# Editing a minibinder against a DUF4468 protein

The target was a DUF4468 domain-containing protein from Flavobacterium.

Target sequence: MKKILIMLLSAITALAQNDFKVAGQEISWEKSFPADDTNIVALLEKQPGLKVVSFTDNVYKGHGSLTKNNCESGSGLMRNNCNFNFLIMVNPDSYVVKVTNLQVLEKFGPMKAKTVASPCEKYFLGKEGLKKDEKTIADLNCLDNYLTDIFAIGSTGNTR

Starting binder: SPRIRRMREQAQRNLDLVRAGERVPSDGISDEYAAFLNDPAGKREAIVLAEFVVEQLERQEAA

Backbone model:
């Protein structure tokens, strides 16, 4: 009985499974993917909403836009478009993606004519790191799934 | 791995030079990468990229 309770508590903490990290009052997202294609750049450039800005050796940088619908479990914040920067390092058997400067593009005013870019830290960063309330966890999981789907371009069977 | 350690040590030296605003030599990296790290107009982006490279090599070294 005690071992079952301990395992449930561990499982609850493990259910906050997303790849967002906090360093120096900044939120980033970082995930490693298996490499099963030799030309990741060509595949990245085919993804809607991604633009590779520069390319050096095995490291790539670019910009991204979240212009597709968000997951239904997220808050109304997830209905906004987002912009972000990304870095990718390609290794022989994997590539690692780091997303930074994620901004939510909120629309205000009559006919939603005004757009304000807010850093995601405004909504998701608290005094002790990432906020742990149910809405924030749902929003981060929604973004994690979206970013995973966008950047898992070389693997069709492992994105889920 | 001794190879991964040498790569991480060079990446760390490059990061330190970028932070200090000093020239990063092209030894062991492409000329394009060195030019990016040496561009004073893009110092913040260069630091972010150099830090990312160090972080990944540290992770590989620990594995």
């Amino acid at each position: 009985m005690k071992k079952i309770l301990i395992m449930l508590l561990s499982a609850i903490t493990a259910l906050a499974q997303n790849d967002f990290k906090v360093a120096g009052q900044e939120i980033s997202w970082e995930k490693s993917f298996p490499a099963d294609d030799t030309n990741i750049v060509a595949l990245l450039e085919k993804q809607p909403g991604l633009k590779v800005v520069s390319f050096t050796d095995n490291v790539y940088k670019g910009h991204g836009s979240l212009t597709k619908n968000n997951c239904e479990s997220g808050s109304g914040l997830m209905r906004n478009n987002c912009n972000f920067n990304f870095l990718i390092m390609v290794n022989p058997d994997s590539y690692v993606v780091k997303v930074t400067n994620l901004q939510v593009l909120e629309k205000f005013g009559p006919m939603k004519a005004k757009t304000v870019a807010s850093p995601c830290e405004k909504y998701f960063l608290g005094k002790e790191g990432l906020k742990k309330d149910e809405k924030t966890i749902a929003d981060l999981n929604c973004l994690d799934n979206y970013l995973t789907d966008i950047f898992a371009i070389g693997s069709t069977g492992n994105t889920r | 791995s001794p190879r991964i350690r040498r790569m991480r040590e060079q990446a760390q030296r490059n990061l330190d030079l970028v932070r200090a605003g000093e020239r990063v030599p092209s030894d062991g990296i492409s000329d394009e990468y060195a030019a990016f790290l040496n561009d004073p107009a893009g110092k913040r982006e260069a630091i972010v990229l150099a830090e990312f490279v160090v972080e990944q090599l540290e992770r590989q070294e620990a594995a």

All structures and effects on binding were a model's predictions, presumably reasonable guesses, and none was measured.

## Helix 2 and the target loop

The edit p.Phe36Trp in the binder was expected to raise affinity for the target. On helix 2, Phe36 had touched only target Lys61, whereas tryptophan also reached Val59 and the loop residues Ser54, Phe55 and Thr56. Its larger ring probably bridged strand and loop better, and the edit was kept.

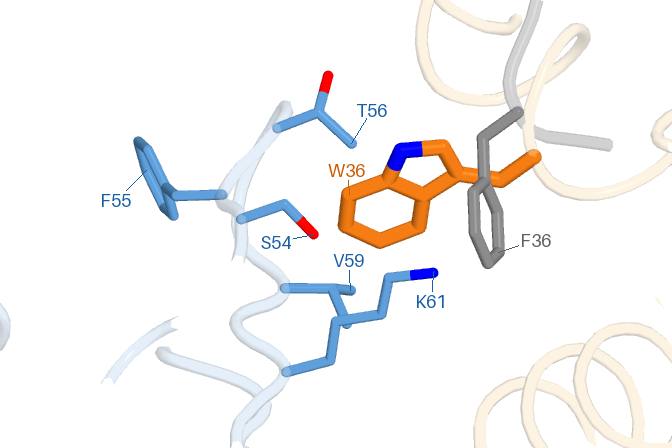
The edit p.Phe36Trp, with the old side chain gray, the new one orange, and target Ser54, Phe55, Thr56, Val59 and Lys61 blue. These views use one predicted model apiece and draw its polar contacts as dashes; the discussion ignores those that don't recur across predictions.

Note: p.Glu32Lys was expected to strengthen the complex. Both side chains lay against target Thr56, but lysine added a hydrogen bond to the backbone of target Phe55. Its amine can donate to a carbonyl, as a carboxylate cannot, which may explain the gain. Lys32 joined the running best.

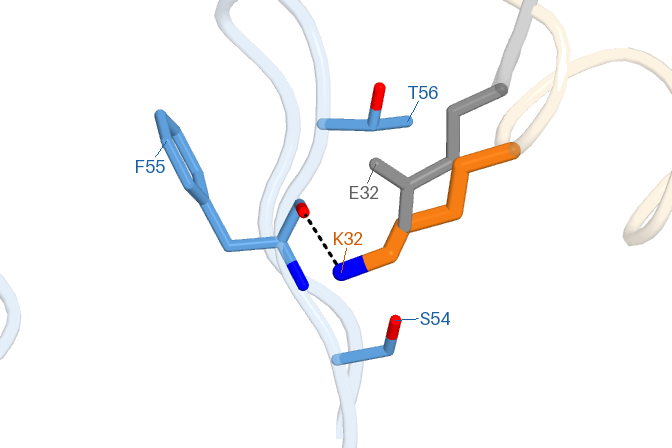
The edit p.Glu32Lys beside target Ser54, Phe55 and Thr56.

## Helices 2 and 3 across the target strands

For p.Phe52Val with p.Arg59Ile, the predicted call was far worse. On helix 3, Phe52 had covered target Leu87, Met89, Val96 and Lys98, while Arg59 had formed a salt bridge with target Glu30. The edited binder could not be placed reliably, and the step did not separate the two edits.

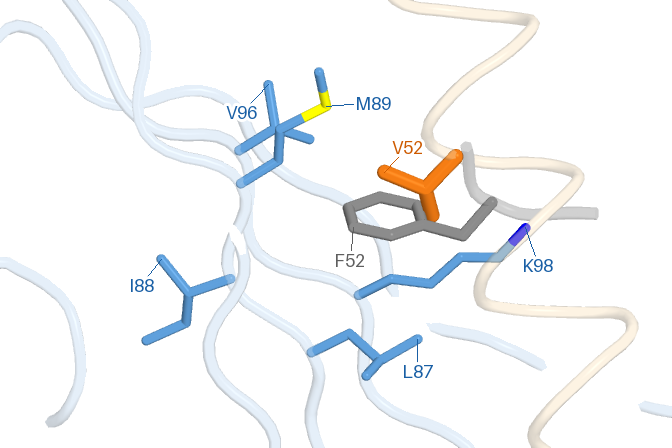
The edit p.Phe52Val with target Leu87, Ile88, Met89, Val96 and Lys98.

The binder edit p.Leu49Tyr was expected to lower affinity. Leu49, on helix 3, had touched target Leu87; tyrosine added Phe55, Val59 and Lys61, and hydrogen-bonded to the Val59 backbone. However, binder Trp36 lost target Ser54, Thr56 and Val59, suggesting that the two rings competed in this design.

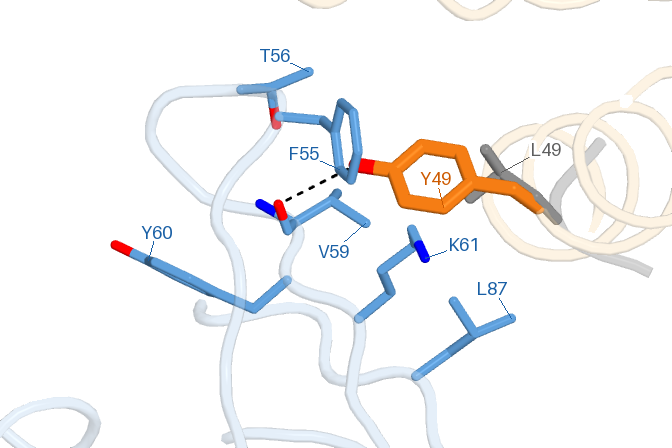
The edit p.Leu49Tyr among target Phe55, Val59, Lys61 and Leu87.

Note: the reversal p.Trp36Phe was expected to weaken the complex greatly. The smaller ring retained only target Lys61 and gave up a hydrogen bond to target Ser54. Binder Lys32 also lost its hold on the loop, so tryptophan seemed to support its neighbor's contacts as well.

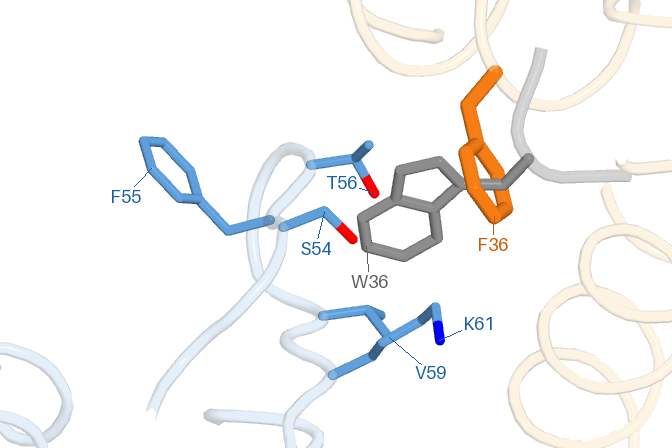
The edit p.Trp36Phe with target Ser54, Phe55, Thr56, Val59 and Lys61.

For p.Gln56Arg, on helix 3, the predicted call was worse. A hydrogen bond to target Glu30 became a salt bridge, and contacts with target Met89 and Val96 remained. These changes did not explain the decline, and Gln56 stayed.

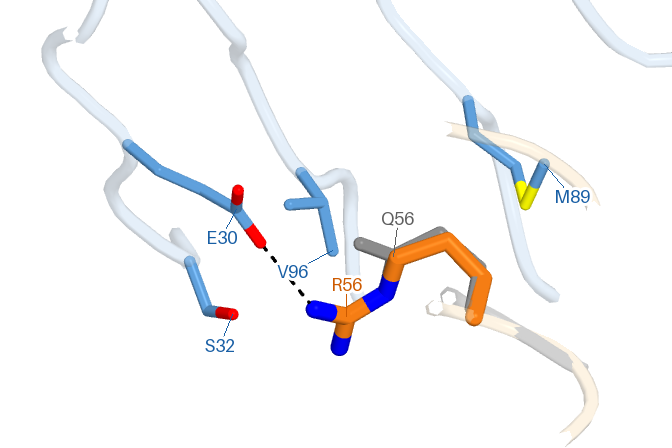
The edit p.Gln56Arg near target Glu30, Met89 and Val96.

## Helix 1 and the center of the interface

The edit p.Met7Arg in the binder was expected to raise affinity greatly, and it was carried forward. Neither side chain at this helix 1 position engaged the target consistently. Elsewhere, the backbone of binder Ser30 gained a hydrogen bond to target Asp57, which binder Tyr33 now touched too. The benefit was presumably indirect.

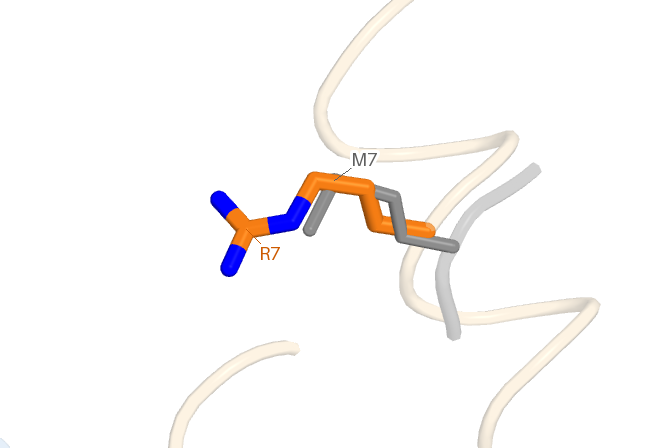
The edit p.Met7Arg, with no target residue near enough to draw.

Note: p.Val53Ile was expected to weaken the complex. This helix 3 position switched from target Met89 to Val59, while binder Trp36 lost that valine and binder Ser30 lost its bonds to target Asp57. The extra bulk may have shifted how the binder sat.

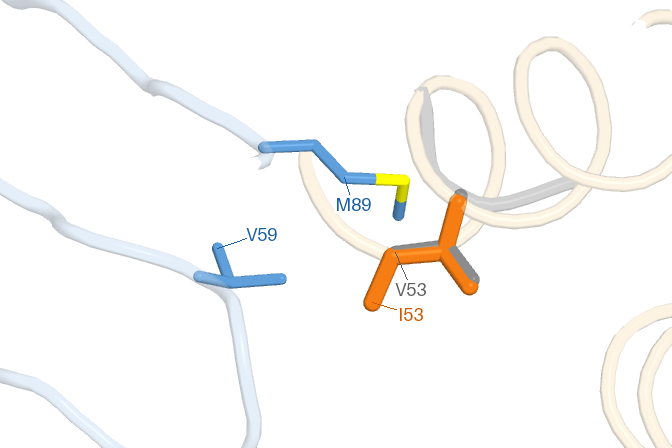
The edit p.Val53Ile with target Val59 and Met89.

For p.Gln10Lys with p.Leu49Tyr, the predicted call was far worse. Position 10, on helix 1, had no lasting target partner before or after. Tyr49 added target Val59, Lys61 and a bond to the Thr56 backbone, but binder Ser30 lost its hydrogen bonds to target Thr56 and Asp57. This step alone could not divide the blame.

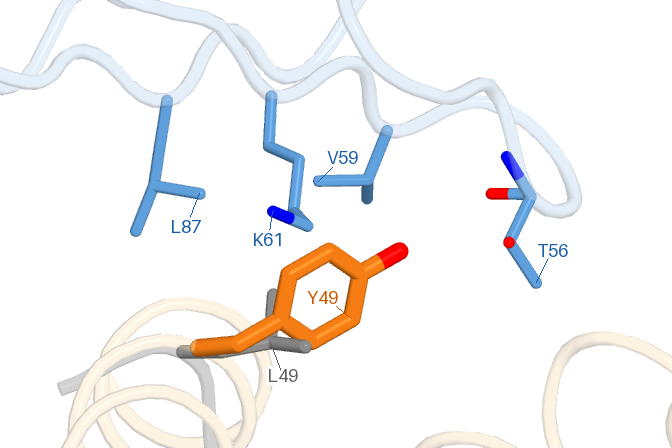
The edit p.Leu49Tyr with target Thr56, Val59, Lys61 and Leu87.

Together, p.Trp36Leu and p.Arg44His in the binder were expected to lower affinity. Leucine merely grazed target Thr56, where tryptophan had spanned loop and strand. On helix 3, histidine replaced a salt bridge to target Glu26 with a hydrogen bond. Either loss could have mattered.

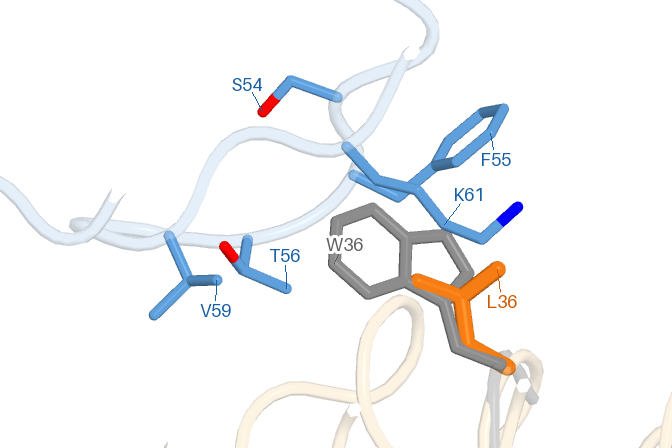
The edit p.Trp36Leu beside target Ser54, Phe55, Thr56, Val59 and Lys61.

Note: p.Leu49Tyr, tried alone on the running best that now carried Arg7, was expected to weaken the complex greatly. Tyrosine again reached beyond target Leu87 to Val59, Lys61 and the Thr56 backbone, and binder Ser30 again lost its hydrogen bonds. Here the new contacts apparently did not repay the rearrangement.

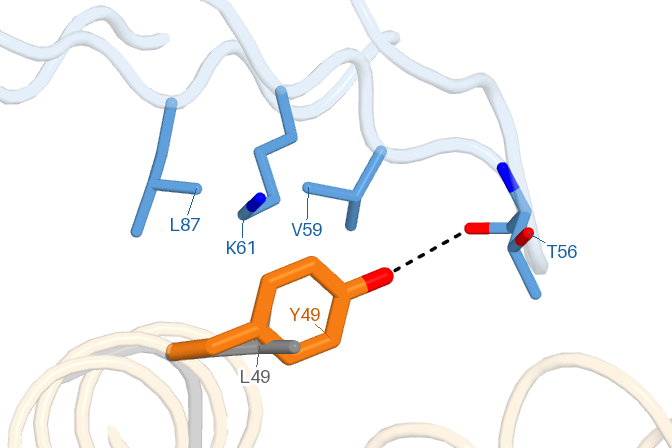
The edit p.Leu49Tyr near target Thr56, Val59, Lys61 and Leu87.

## The binder loop and the helical faces

For p.Ser30Arg, the predicted call was far worse. Serine, in a binder loop, had hydrogen-bonded to target Thr56 and Asp57. Arginine found no stable partner, and binder Lys32 and Tyr33 also lost contacts there. A small hydroxyl probably suited this close approach better than a long, charged chain.

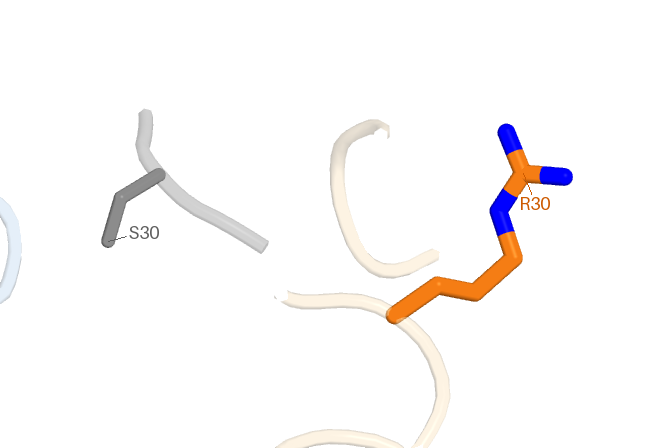
The edit p.Ser30Arg, with the old binder laid onto the new pose and no target residue near enough to draw.

The binder edits p.Leu49Tyr and p.Val53Ile were together expected to lower affinity greatly. Tyr49 added target Val59 and Lys61, and Ile53 reached the same valine while keeping target Met89. Binder Trp36 lost that valine and binder Ser30 lost a bond to target Asp57, perhaps through crowding.

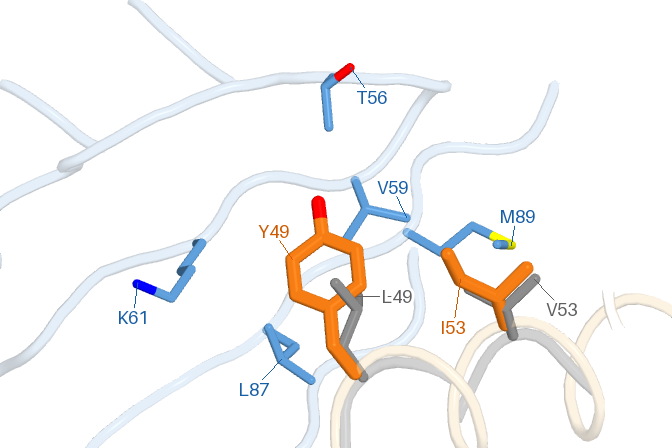
The edits p.Leu49Tyr and p.Val53Ile with target Val59, Lys61, Leu87 and Met89.

Note: p.Gln10Lys alone was expected to weaken the complex. Neither glutamine nor lysine kept in touch with the target, so the contacts offered no explanation.

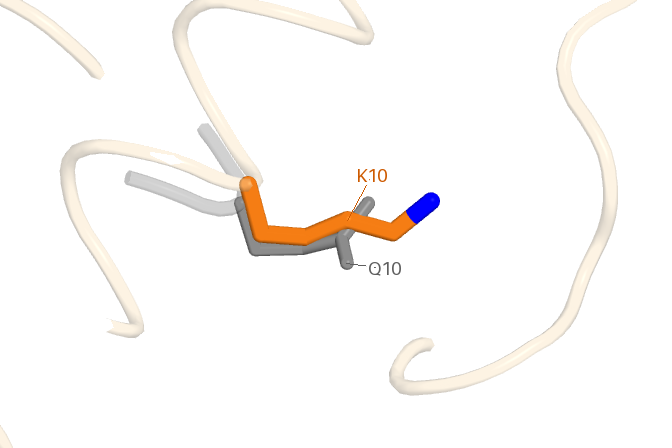
The edit p.Gln10Lys, with no target residue within drawing range.

For p.Arg59Thr, the predicted call was no real difference, and the running best kept arginine. Threonine gave up the salt bridge with target Glu30 but also removed a positive charge near target Lys21. Attraction and repulsion may have roughly cancelled.

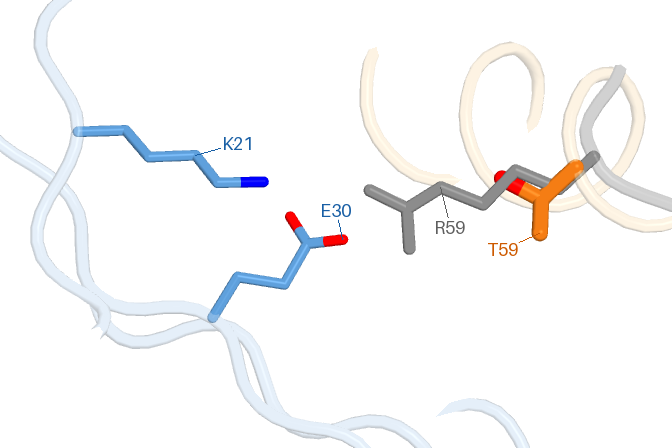
The edit p.Arg59Thr with target Lys21 and Glu30.

The edit p.Leu49Phe in the binder was expected to lower affinity greatly. The ring kept target Leu87 and added Thr56, Val59 and Lys61, while binder Ser30 lost its hydrogen bonds. Because phenylalanine lacks tyrosine's hydroxyl, ring bulk seemed the likelier difficulty in this background.

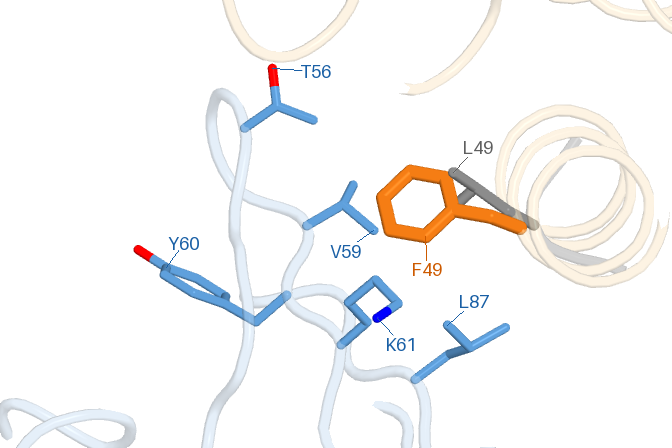
The edit p.Leu49Phe among target Thr56, Val59, Lys61 and Leu87.

Note: p.Trp36Tyr with p.Val48Gly was expected to weaken the complex greatly. Tyr36, like phenylalanine before it, held only target Lys61. On helix 3, Val48 had brushed target Leu87 and Thr100, and glycine skimmed only the leucine. Glycine also tends to destabilize helices, so either edit could have contributed.

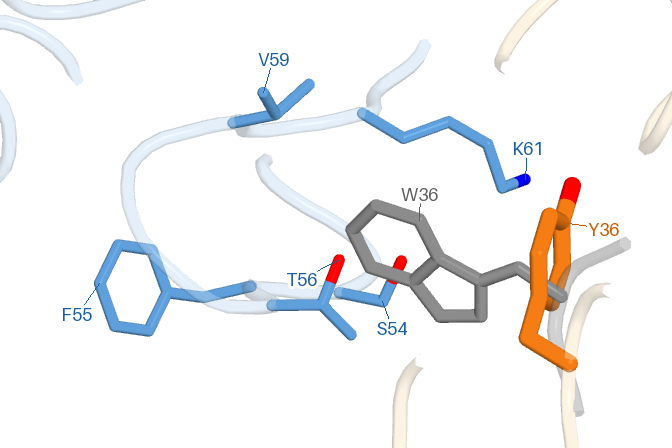
The edit p.Trp36Tyr with target Ser54, Phe55, Thr56, Val59 and Lys61.

For p.Phe52Tyr, the predicted call was worse. Tyrosine gained hydrogen bonds to the backbones of target Met89 and Val96 but no longer nestled against Val96. Burying a hydroxyl in this largely nonpolar patch may have cost more than those bonds returned.

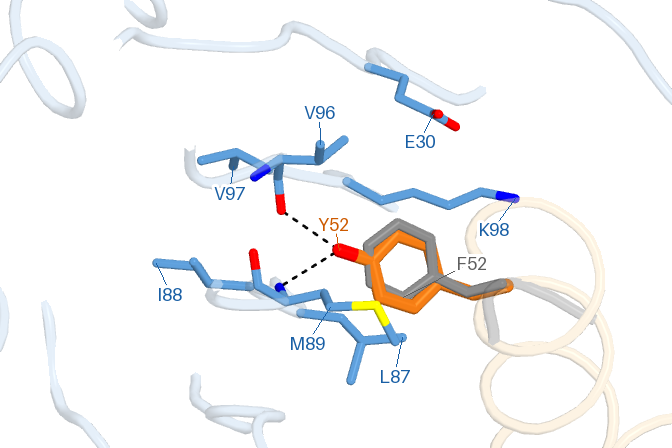
The edit p.Phe52Tyr with target Leu87, Met89, Val96 and Lys98.

Together, p.Asn14His and p.Leu49Tyr in the binder were expected to raise affinity, and both were kept. Position 14, on helix 1, made no lasting target contact with either side chain. Tyr49 extended from target Leu87 to Phe55, Val59 and Lys61. Binder Ser30 again lost its hydrogen bonds, but binder Lys32 and Tyr33 settled against target Phe55, and binder Arg7 hydrogen-bonded to target Asn58. Since tyrosine alone had fared far worse on the same running best, His14 apparently changed how it was accommodated, though the contacts did not reveal how.

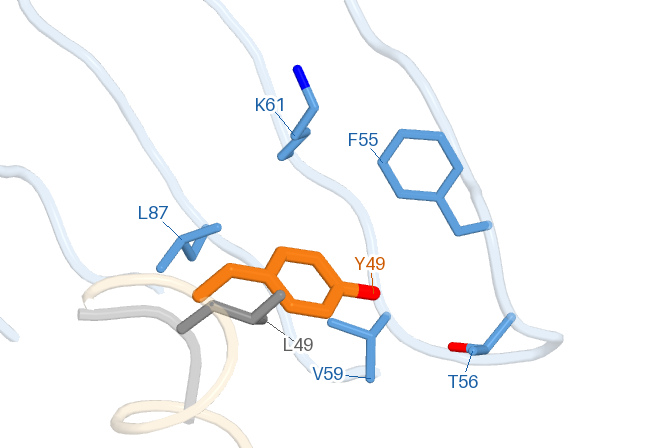
The edit p.Leu49Tyr among target Phe55, Thr56, Val59, Lys61 and Leu87.

## The whole interface

The overall best carried p.Met7Arg, p.Asn14His, p.Glu32Lys, p.Phe36Trp and p.Leu49Tyr. It was predicted to be far better than the starting binder, with a confidently modelled interface.

Final binder: SPRIRRRREQAQRHLDLVRAGERVPSDGISDKYAAWLNDPAGKREAIVYAEFVVEQLERQEAA

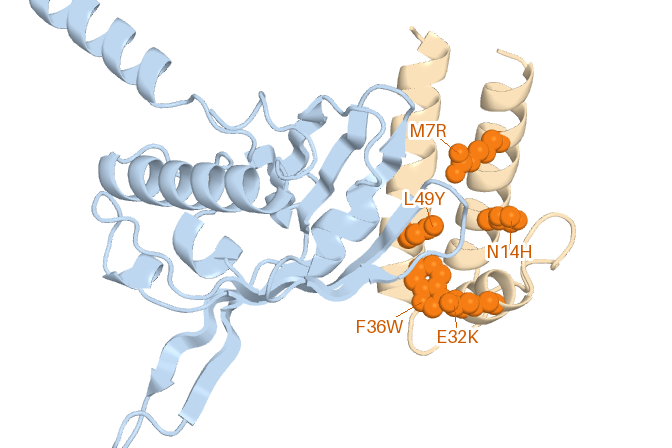
The final complex, with the target pale blue, the binder pale orange, and the side chains that differ from the start as orange spheres.

The predictions favored two aromatic anchors in the binder: tryptophan at 36, against target Phe55 and Lys61, and phenylalanine at 52, on the nonpolar patch of target Leu87, Met89 and Val96. Around them, they preferred a small serine at 30, lysine at 32, a compact valine at 53 and a neutral glutamine at 56, with arginine at 7 on helix 1. Binder Arg44, Glu45 and Glu55 formed salt bridges with target Glu26, Lys61 and Lys98, respectively, though none was tested alone. The salt bridge of binder Arg59 appeared dispensable.

The predictions disfavored smaller side chains at binder position 36, a hydroxyl on the ring at 52, extra bulk at 53, arginine at 30 or 56, and lysine at 10. An aromatic ring at 49 was favored only as tyrosine accompanied by His14. Otherwise it gained contacts at the expense of other binder residues, a reason to judge each edit across the whole interface.